User: The target is a DUF695 domain-containing protein from Bacteroidota, possibly one domain of a longer chain. The binder, a 79-residue minibinder, covers a surface made of helix faces, a strand and the loops beside them.
Target sequence: MAFFSFKKENKEDKFWNWFIKNEEYIYKNVDNLELRDAIFDDITEHFQEIDENLTFEFSPIHENGIREFSISADGIEESFSAVNKMISKSPKLKNWQFNSFRQRIPGDELTINYGDYKIGYDDIYFTYSTENDELGIELFTRNFDDSGEMKNVIYILLDGLIGEYDVTVNINWIEWKKLEEKNIQNLQPLTDLRKVIDHRKKLN
Starting binder sequence: MATLEEAIEEFAEDHDVDLDDLRTIVENVRSRVKRKGLPSPETREKFKFELIFELQRYLYSVSDDDDPITISVNFDFEE
What holds the two together, and how firm is the evidence?

Reply: Three binder elements do the work. Helix 2 lies against target Leu33, Arg36, Phe40 and Thr44, with binder Arg35 paired to target Asp41 and binder Lys36 to target Asp74. Helix 3 sets Phe49 and Ile52 against target Tyr114 and Ile156, and Tyr60 against target Ile105 and Pro106. Strand 1 pairs, backbone to backbone, with target Glu109, Thr111 and Asn113. Structures and binding effects alike are model-based predictions; no experiment has tested them.

User: Take a mutant with aspartate 20 to glutamate, phenylalanine 49 to leucine and isoleucine 69 to arginine. Asp20, in helix 2, has no steady target contact. Phe49, in helix 3, packs against target Tyr114, Asn152, Val153 and Ile156. Ile69, in strand 1, covers target Leu110 and bonds through its backbone to Glu109 and Thr111. I'd welcome your opinion on whether the set pushes the binder's affinity up or down.

Reply: Up, by a large predicted margin, so all three mutations enter the parent sequence. Leu49 keeps all four of Phe49's neighbours, Glu20 still touches nothing, and Arg69 makes only slight contact with target Glu109. Leucine is smaller but still greasy, which may suit this site. The three aren't separated, though, and the contacts don't explain so large a gain.

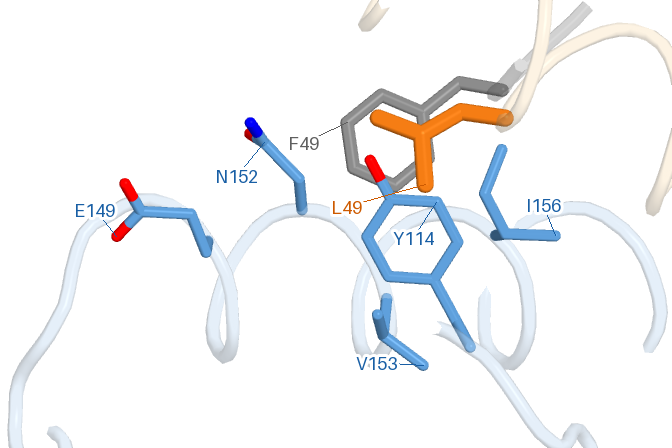
Phenylalanine 49 to leucine, with the old side chain gray, the new one orange, and target Tyr114, Glu149, Asn152, Val153 and Ile156 blue. Each close-up shows one of several predicted models, with close polar atoms joined by dashes; only those that persist from model to model count as bonds in the text.

User: Next, glutamate 27 to arginine with asparagine 28 to arginine, both in helix 2. Glu27 packs against target Leu33 and Arg36, and Asn28 hydrogen-bonds to Arg36. If the binder carried both, would its binding to the target get stronger?

Reply: No, it would weaken instead, and the predicted loss is large. The parent sequence stays as it was. The model no longer places the binder with confidence, so there are no new contacts to read. Charge is a likely reason: both positions face the target's own Arg36, and the mutations add two more positive side chains. How the blame divides is unknown.

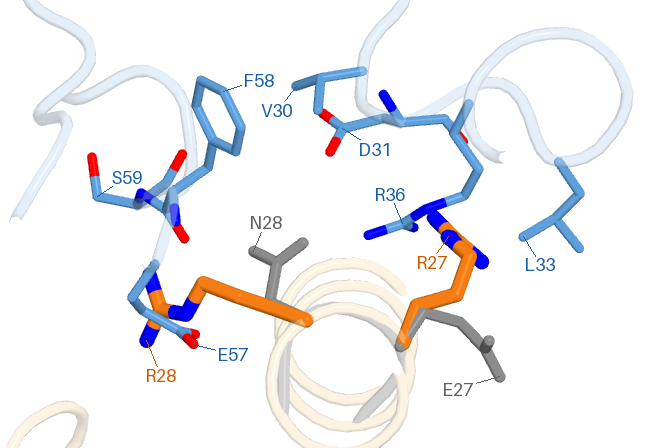
Asparagine 28 and glutamate 27, both to arginine, laid onto the earlier design's pose near target Leu33, Arg36 and Glu57.

User: What about asparagine 28 to leucine with isoleucine 52 to valine? Asn28 still bonds to target Arg36, and Ile52, in helix 3, packs against target Ile112 and Tyr114. Should I expect this pair to leave binding intact, or change it?

Reply: Change it, for the worse, again by a large predicted margin; the parent sequence is kept. The modelled complex loses its definite arrangement. Leucine's side chain can't hydrogen-bond, so the link to Arg36 is probably missed, but valine 52 came along too and may share the blame.

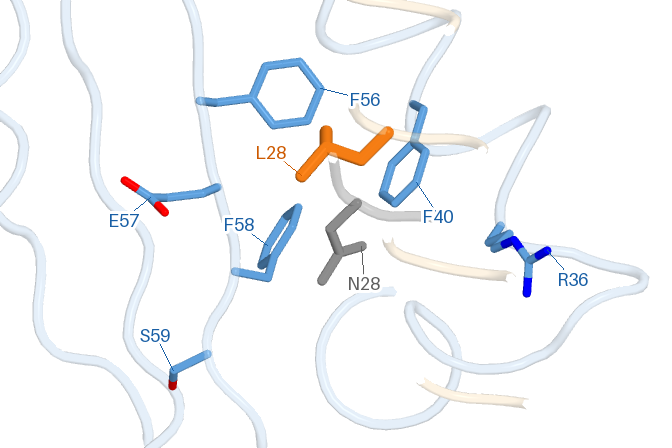
Asparagine 28 to leucine, near target Arg36, Phe40, Phe56 and Glu57.

User: Now serine 31 to alanine, in helix 2, with phenylalanine 53 to arginine, in helix 3. Ser31 packs against target Phe40; Phe53 touches target Arg102, Ile105, Ile156 and Asp159. Does the pair confer improved recognition of the target?

Reply: Yes, predicted recognition improves, and both mutations are carried forward. Ala31 now reaches target Arg36 as well as Phe40. Arg53 forms a salt bridge with target Asp159 and still packs against Arg102 and Ile156. The new charge pairing probably helps, despite the like charge of Arg102 nearby, though the two mutations can't be told apart.

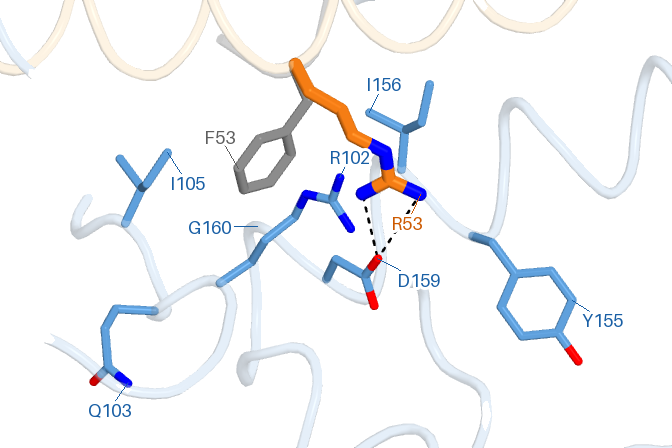
Phenylalanine 53 to arginine, near target Arg102, Ile105, Ile156 and Asp159.

User: Consider glutamate 45 to lysine, in helix 3, with isoleucine 71 to histidine, in strand 1. Glu45 hydrogen-bonds to target Asn152. Ile71 packs against target Leu110 and pairs through its backbone with Thr111. What verdict would you give this mutant for binding the target?

Reply: Unfavourable; predicted binding goes down steeply, and the parent sequence is unchanged. No reliable pose emerges, so the new side chains can't be assigned contacts. Histidine is more polar than isoleucine and probably covers greasy Leu110 less well, but this pair alone can't clear lysine 45.

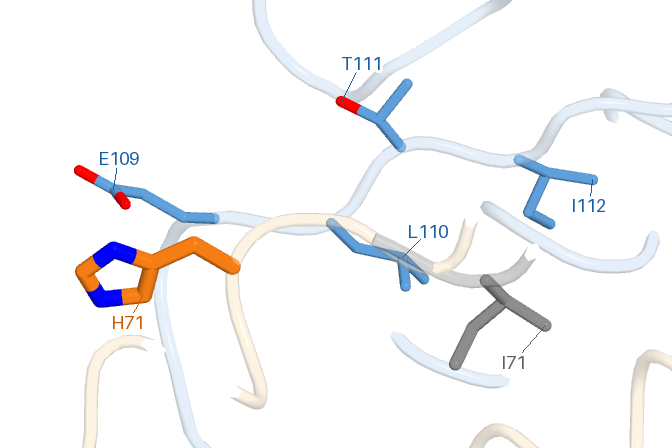
Isoleucine 71 to histidine, laid onto the earlier design's pose near target Glu109, Leu110 and Thr111.

User: Arginine 32 to asparagine, in helix 2, comes with tyrosine 60 to arginine, at the far end of helix 3. Arg32 packs against target Phe40 and Phe56, bonds to the backbone of Phe56 and forms a salt bridge with Glu57. Tyr60 packs against target Ile105 and Pro106. I'd be much obliged if you could tell me whether they improve the affinity of this binder.

Reply: No, the predicted affinity drops sharply, and neither mutation is kept. The model can't settle the complex. Asparagine is shorter than arginine and uncharged, so it can't replace the salt bridge to Glu57; that is a plausible cause, though arginine 60 may contribute.

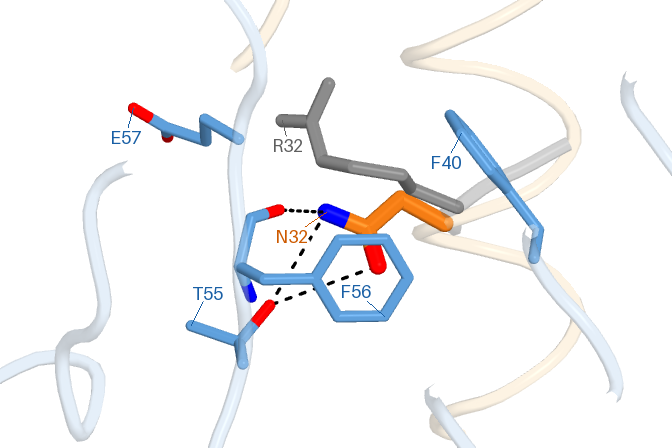
Arginine 32 to asparagine, near target Phe40, Thr55, Phe56 and Glu57.

User: Suppose glutamate 27 becomes leucine and isoleucine 52 becomes valine. Glu27 packs against target Leu33, and its backbone bonds to Arg36; Ile52 packs against target Ile112, Tyr114 and Ile156. Would you say affinity goes up or down?

Reply: Down, with a large predicted loss, so the parent sequence stands. Once more the interface can't be modelled with confidence. Valine 52 has now featured in two poor mutants with different partners. Its slightly smaller side chain may fill the space less well, but neither mutant tests it alone.

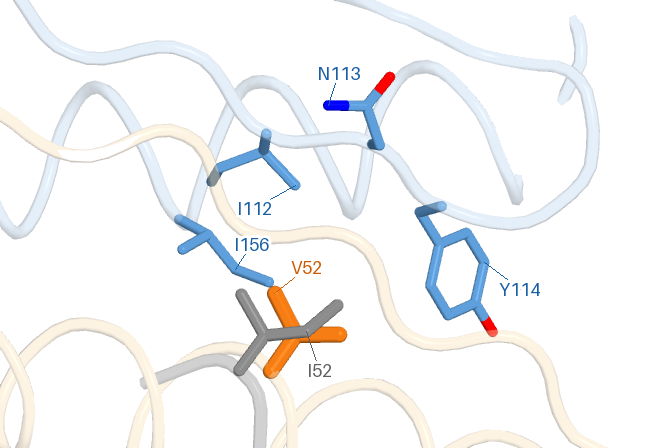
Isoleucine 52 to valine, near target Ile112, Tyr114 and Ile156.

User: Here are three together: arginine 35 to histidine, tyrosine 58 to isoleucine and isoleucine 71 to tyrosine. Arg35, in helix 2, forms salt bridges with target Asp37 and Asp41 and packs against Phe40 and Thr44. Tyr58, in helix 3, only grazes target Pro60. Ile71 covers target Leu110 and pairs by backbone with Thr111. Would binding get stronger?

Reply: No, it would weaken, and heavily, according to the prediction. The parent sequence remains. The binder's position becomes uncertain, leaving no contacts to compare. Tyrosine is bulkier than isoleucine and may fit poorly over Leu110, but with three mutations at once the cause stays open.

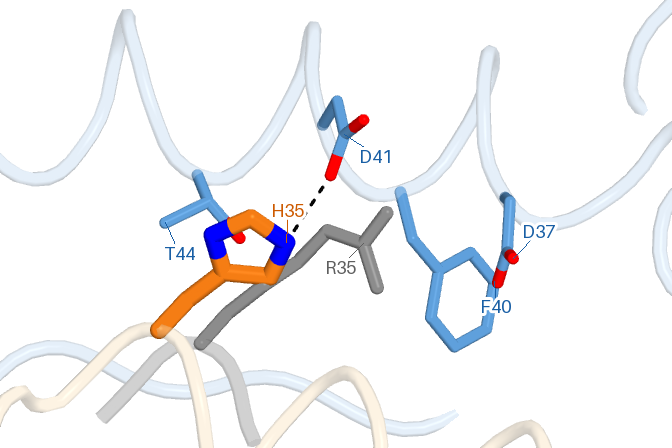
Arginine 35 to histidine, near target Asp37, Phe40, Asp41 and Thr44.

User: In helix 2, asparagine 28 to tryptophan is combined with alanine 31 to valine. Asn28 bonds to target Arg36 and packs against Phe40; Ala31 packs against both. Is binding left intact, or changed?

Reply: Changed, for the worse, with a large predicted drop; the parent sequence holds. Trp28 does pack against target Phe40, Phe56 and Glu57, and Val31 keeps Phe40. But the bond from residue 28 to Arg36 is gone, as is Glu27's backbone bond to it, and Arg32 no longer packs against Phe40 or Phe56. The added bulk probably disturbs these neighbours.

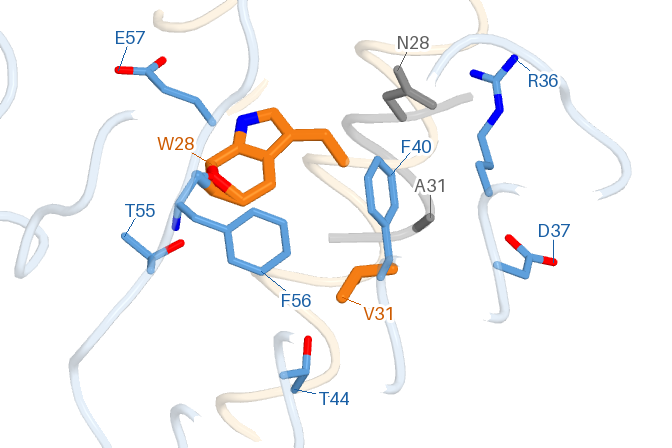
Asparagine 28 to tryptophan and alanine 31 to valine, near target Arg36, Phe40, Phe56 and Glu57.

User: Try arginine 53 to alanine, in helix 3, with proline 68 to arginine, in a loop. Arg53 holds its salt bridge to target Asp159 and packs against Arg102 and Ile156, while Pro68 lightly touches Glu109. Is recognition improved?

Reply: No, predicted recognition worsens greatly, and both mutations are dropped. Ala53 has only faint contact with target Arg102 and Ile156, and Arg68 only grazes Pro106. Alanine has no charge to offer Asp159, a likely part of the loss, although arginine 68 isn't ruled out.

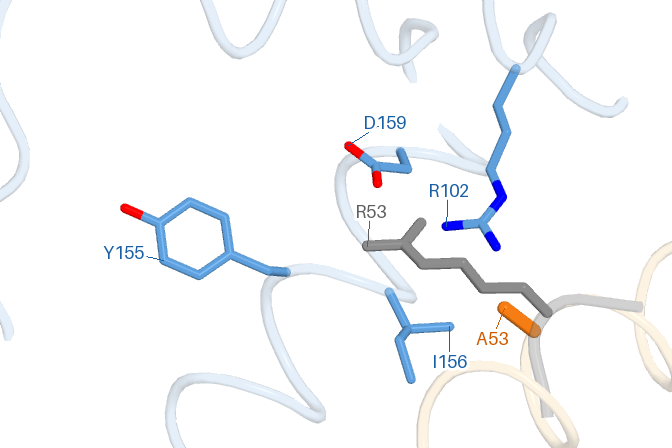
Arginine 53 to alanine, near target Arg102, Ile156 and Asp159.

User: Glutamate 45 to lysine returns, this time with serine 72 to aspartate in strand 1. Glu45 bonds to target Asn152, and Ser72 to target Asn113. Your verdict?

Reply: Favourable; predicted binding goes up, and both mutations join the parent sequence. Lys45 forms a salt bridge with target Glu149, while Asp72 keeps the bond to Asn113 and packs against it. Opposite charges probably favour lysine here. Since lysine 45 is tolerated in this mutant, histidine 71 looks the likelier culprit in the earlier pair.

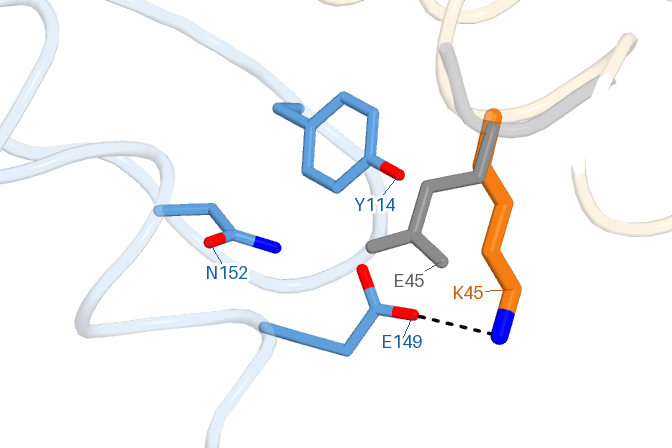
Glutamate 45 to lysine, near target Tyr114, Glu149 and Asn152.

User: Could you tell me whether tyrosine 60 to alanine, with aspartate 72 back to serine, improves affinity? Tyr60 packs against target Ile105 and Pro106; Asp72 bonds to and packs against Asn113.

Reply: No, the predicted affinity drops, plainly though not drastically, and the parent sequence keeps Tyr60 and Asp72. Ala60 barely meets Ile105, and Ser72 has only slight contact with Asn113. Arg69 also stops packing against Leu110. The lost bond to Asn113 may matter, but the share due to position 60 is unclear.

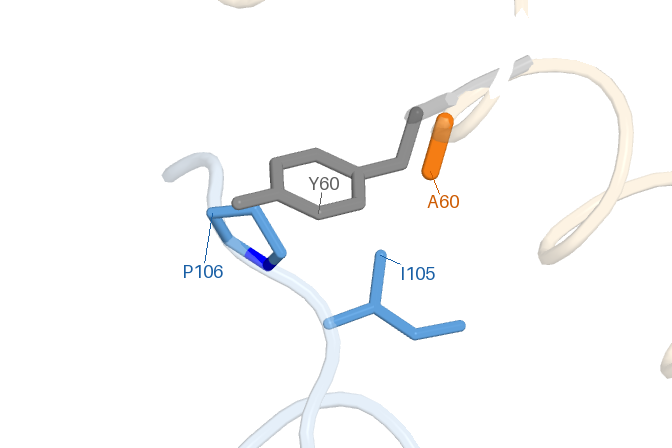
Tyrosine 60 to alanine, near target Ile105 and Pro106.

User: Another triple: lysine 36 to arginine in helix 2, with leucine 49 to alanine and glutamate 54 to asparagine in helix 3. Lys36 forms a salt bridge with target Asp74, Leu49 packs against Tyr114, Asn152 and Ile156, and Glu54 sits near the like-charged Glu57. Up or down?

Reply: Down, by a large predicted margin; none is carried forward. Arg36 preserves the salt bridge to target Asp74, and Asn54 just touches Glu57. Ala49 keeps only Ile156, and Lys45 loses Glu149. Alanine is probably too small to fill leucine's place, though the triple doesn't prove it.

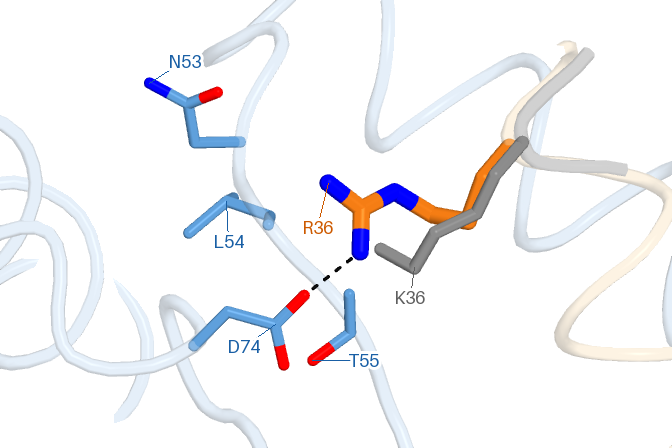
Lysine 36 to arginine, near target Leu54, Thr55 and Asp74.

User: What if aspartate 14 becomes methionine and tyrosine 60 becomes glycine? Asp14, in helix 1, has no steady target contact, and Tyr60 still packs against target Ile105 and Pro106. Does binding get stronger?

Reply: Yes, it is predicted to get stronger, and both mutations are carried forward. Met14 still touches nothing on the target, and Gly60 only brushes Ile105. Elsewhere, binder Asp65 now packs against target Pro106 and Gly107, and Arg69 bonds to the backbone of Pro106. Removing the bulky ring may make room for these contacts, but methionine 14's part is unknown.

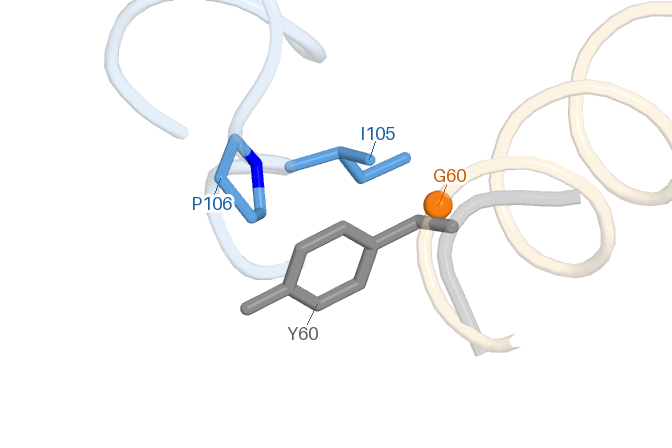
Tyrosine 60 to glycine, near target Ile105 and Pro106.

User: Glutamine 56 to alanine, in helix 3, is paired with aspartate 66 to serine, in a loop. Gln56 packs against target Ile105 and Leu110; Asp66 makes slight contact with Glu109. Is binding intact or changed?

Reply: Changed, for the worse, by a plain predicted margin, so the parent sequence stays. Ala56 keeps Leu110 but loses Ile105, and Ser66 touches nothing. Binder Asp65 also loses Pro106. Alanine's shorter side chain probably costs some contact, with serine 66's effect unresolved.

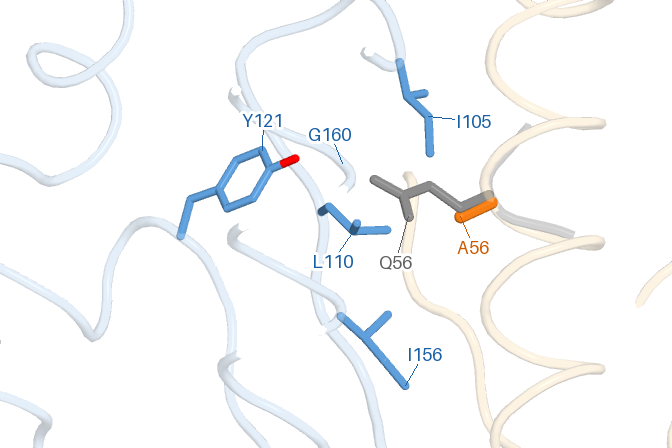
Glutamine 56 to alanine, near target Ile105, Leu110 and Ile156.

User: And isoleucine 8 to leucine, in helix 1, again with aspartate 66 to serine? Ile8 has no steady target contact, and Asp66 only skims Glu109. Does that improve recognition?

Reply: No, predicted recognition worsens, and by a lot; the parent sequence is unchanged. Neither Leu8 nor Ser66 has a steady target contact, so the contacts don't explain the size of the drop. Serine 66 has now appeared in two poor mutants, but never alone.

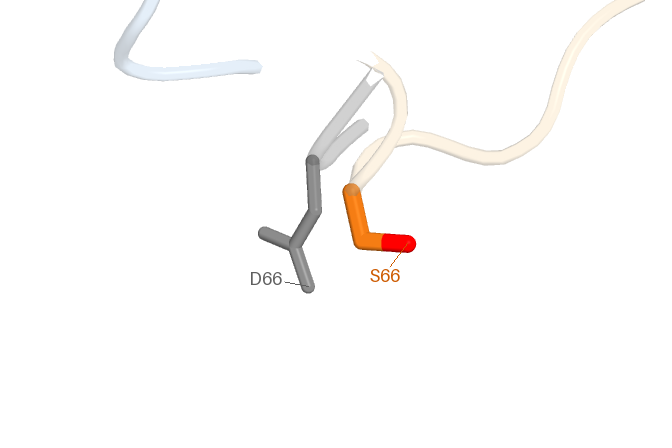
Aspartate 66 to serine, with no target residue close enough to be drawn.

User: Last, arginine 35 to serine, in helix 2, with aspartate 65 to proline, in a loop. Arg35 forms salt bridges with target Asp37 and Asp41 and packs against Phe40 and Thr44. Asp65 packs against Pro106 and Gly107 and pairs by backbone with Asp108. What verdict?

Reply: Neutral; predicted binding is about flat, and the parent sequence is retained. Ser35 has no steady target contact, Pro65 keeps only Pro106, and Lys46 loses its salt bridge to target Asp74. Such losses would suggest a drop, so the contacts don't explain the result.

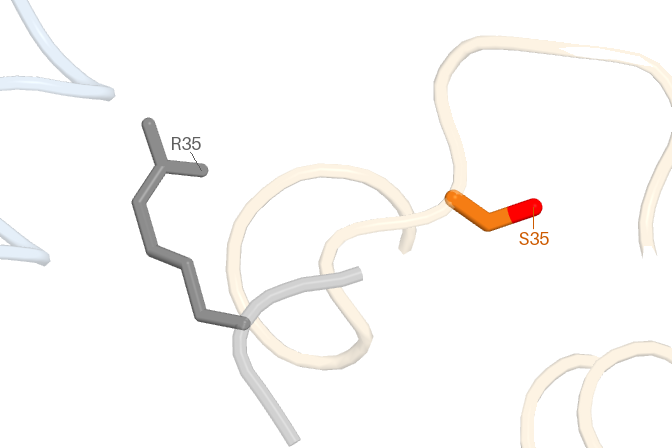
Arginine 35 to serine, with the old binder laid onto the new pose and no target residue close enough to be drawn.

User: Which sequence ends up best, and what does this target want from a binder?

Reply: The best is the parent sequence that gained methionine 14 and glycine 60, predicted to bind far better than the start.
Best binder sequence: MATLEEAIEEFAEMHDVDLEDLRTIVENVRARVKRKGLPSPETRKKFKLELIRELQRYLGSVSDDDDPRTIDVNFDFEE

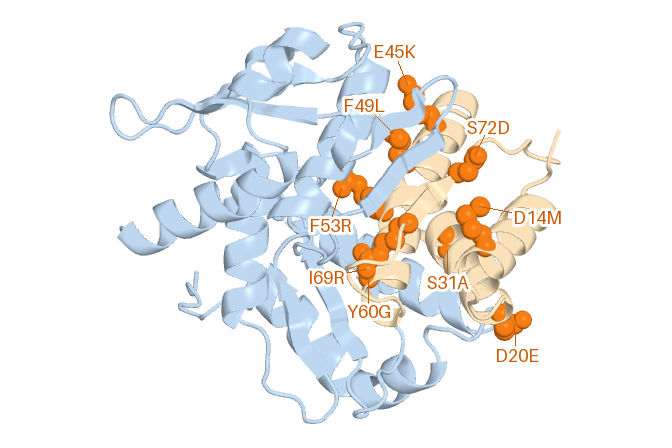
The whole final complex, with the target pale blue, the binder pale orange and the side chains that differ from the start as orange spheres.

In helix 2, the predictions favor glutamate at 27 and asparagine at 28, beside target Arg36: arginine and leucine at either position, and tryptophan at 28, appear only in poor mutants. Position 31 seems to want a small side chain, and Arg32 a long, positive one near Glu57. Arg35 looks well placed by its contacts, yet serine there came out flat alongside proline 65, so it may be dispensable.

In helix 3, the predictions favor greasy side chains of middling size at 49 and 52, over target Tyr114 and Ile156, and positive ones at 45 and 53, facing Glu149 and Asp159. Gln56 is best kept. Position 60 needs no aromatic ring: glycine sits in the best design, though alanine and arginine came in poor pairs.

In strand 1, keep isoleucine at 71 over Leu110, and aspartate at 72 by Asn113; arginine at 69 is also favored. Avoid extra positive charge beside Arg36, trimming Leu49 to alanine, and serine at 66. Nearly all these mutations were modelled in combination, so each lesson is a lead to test singly.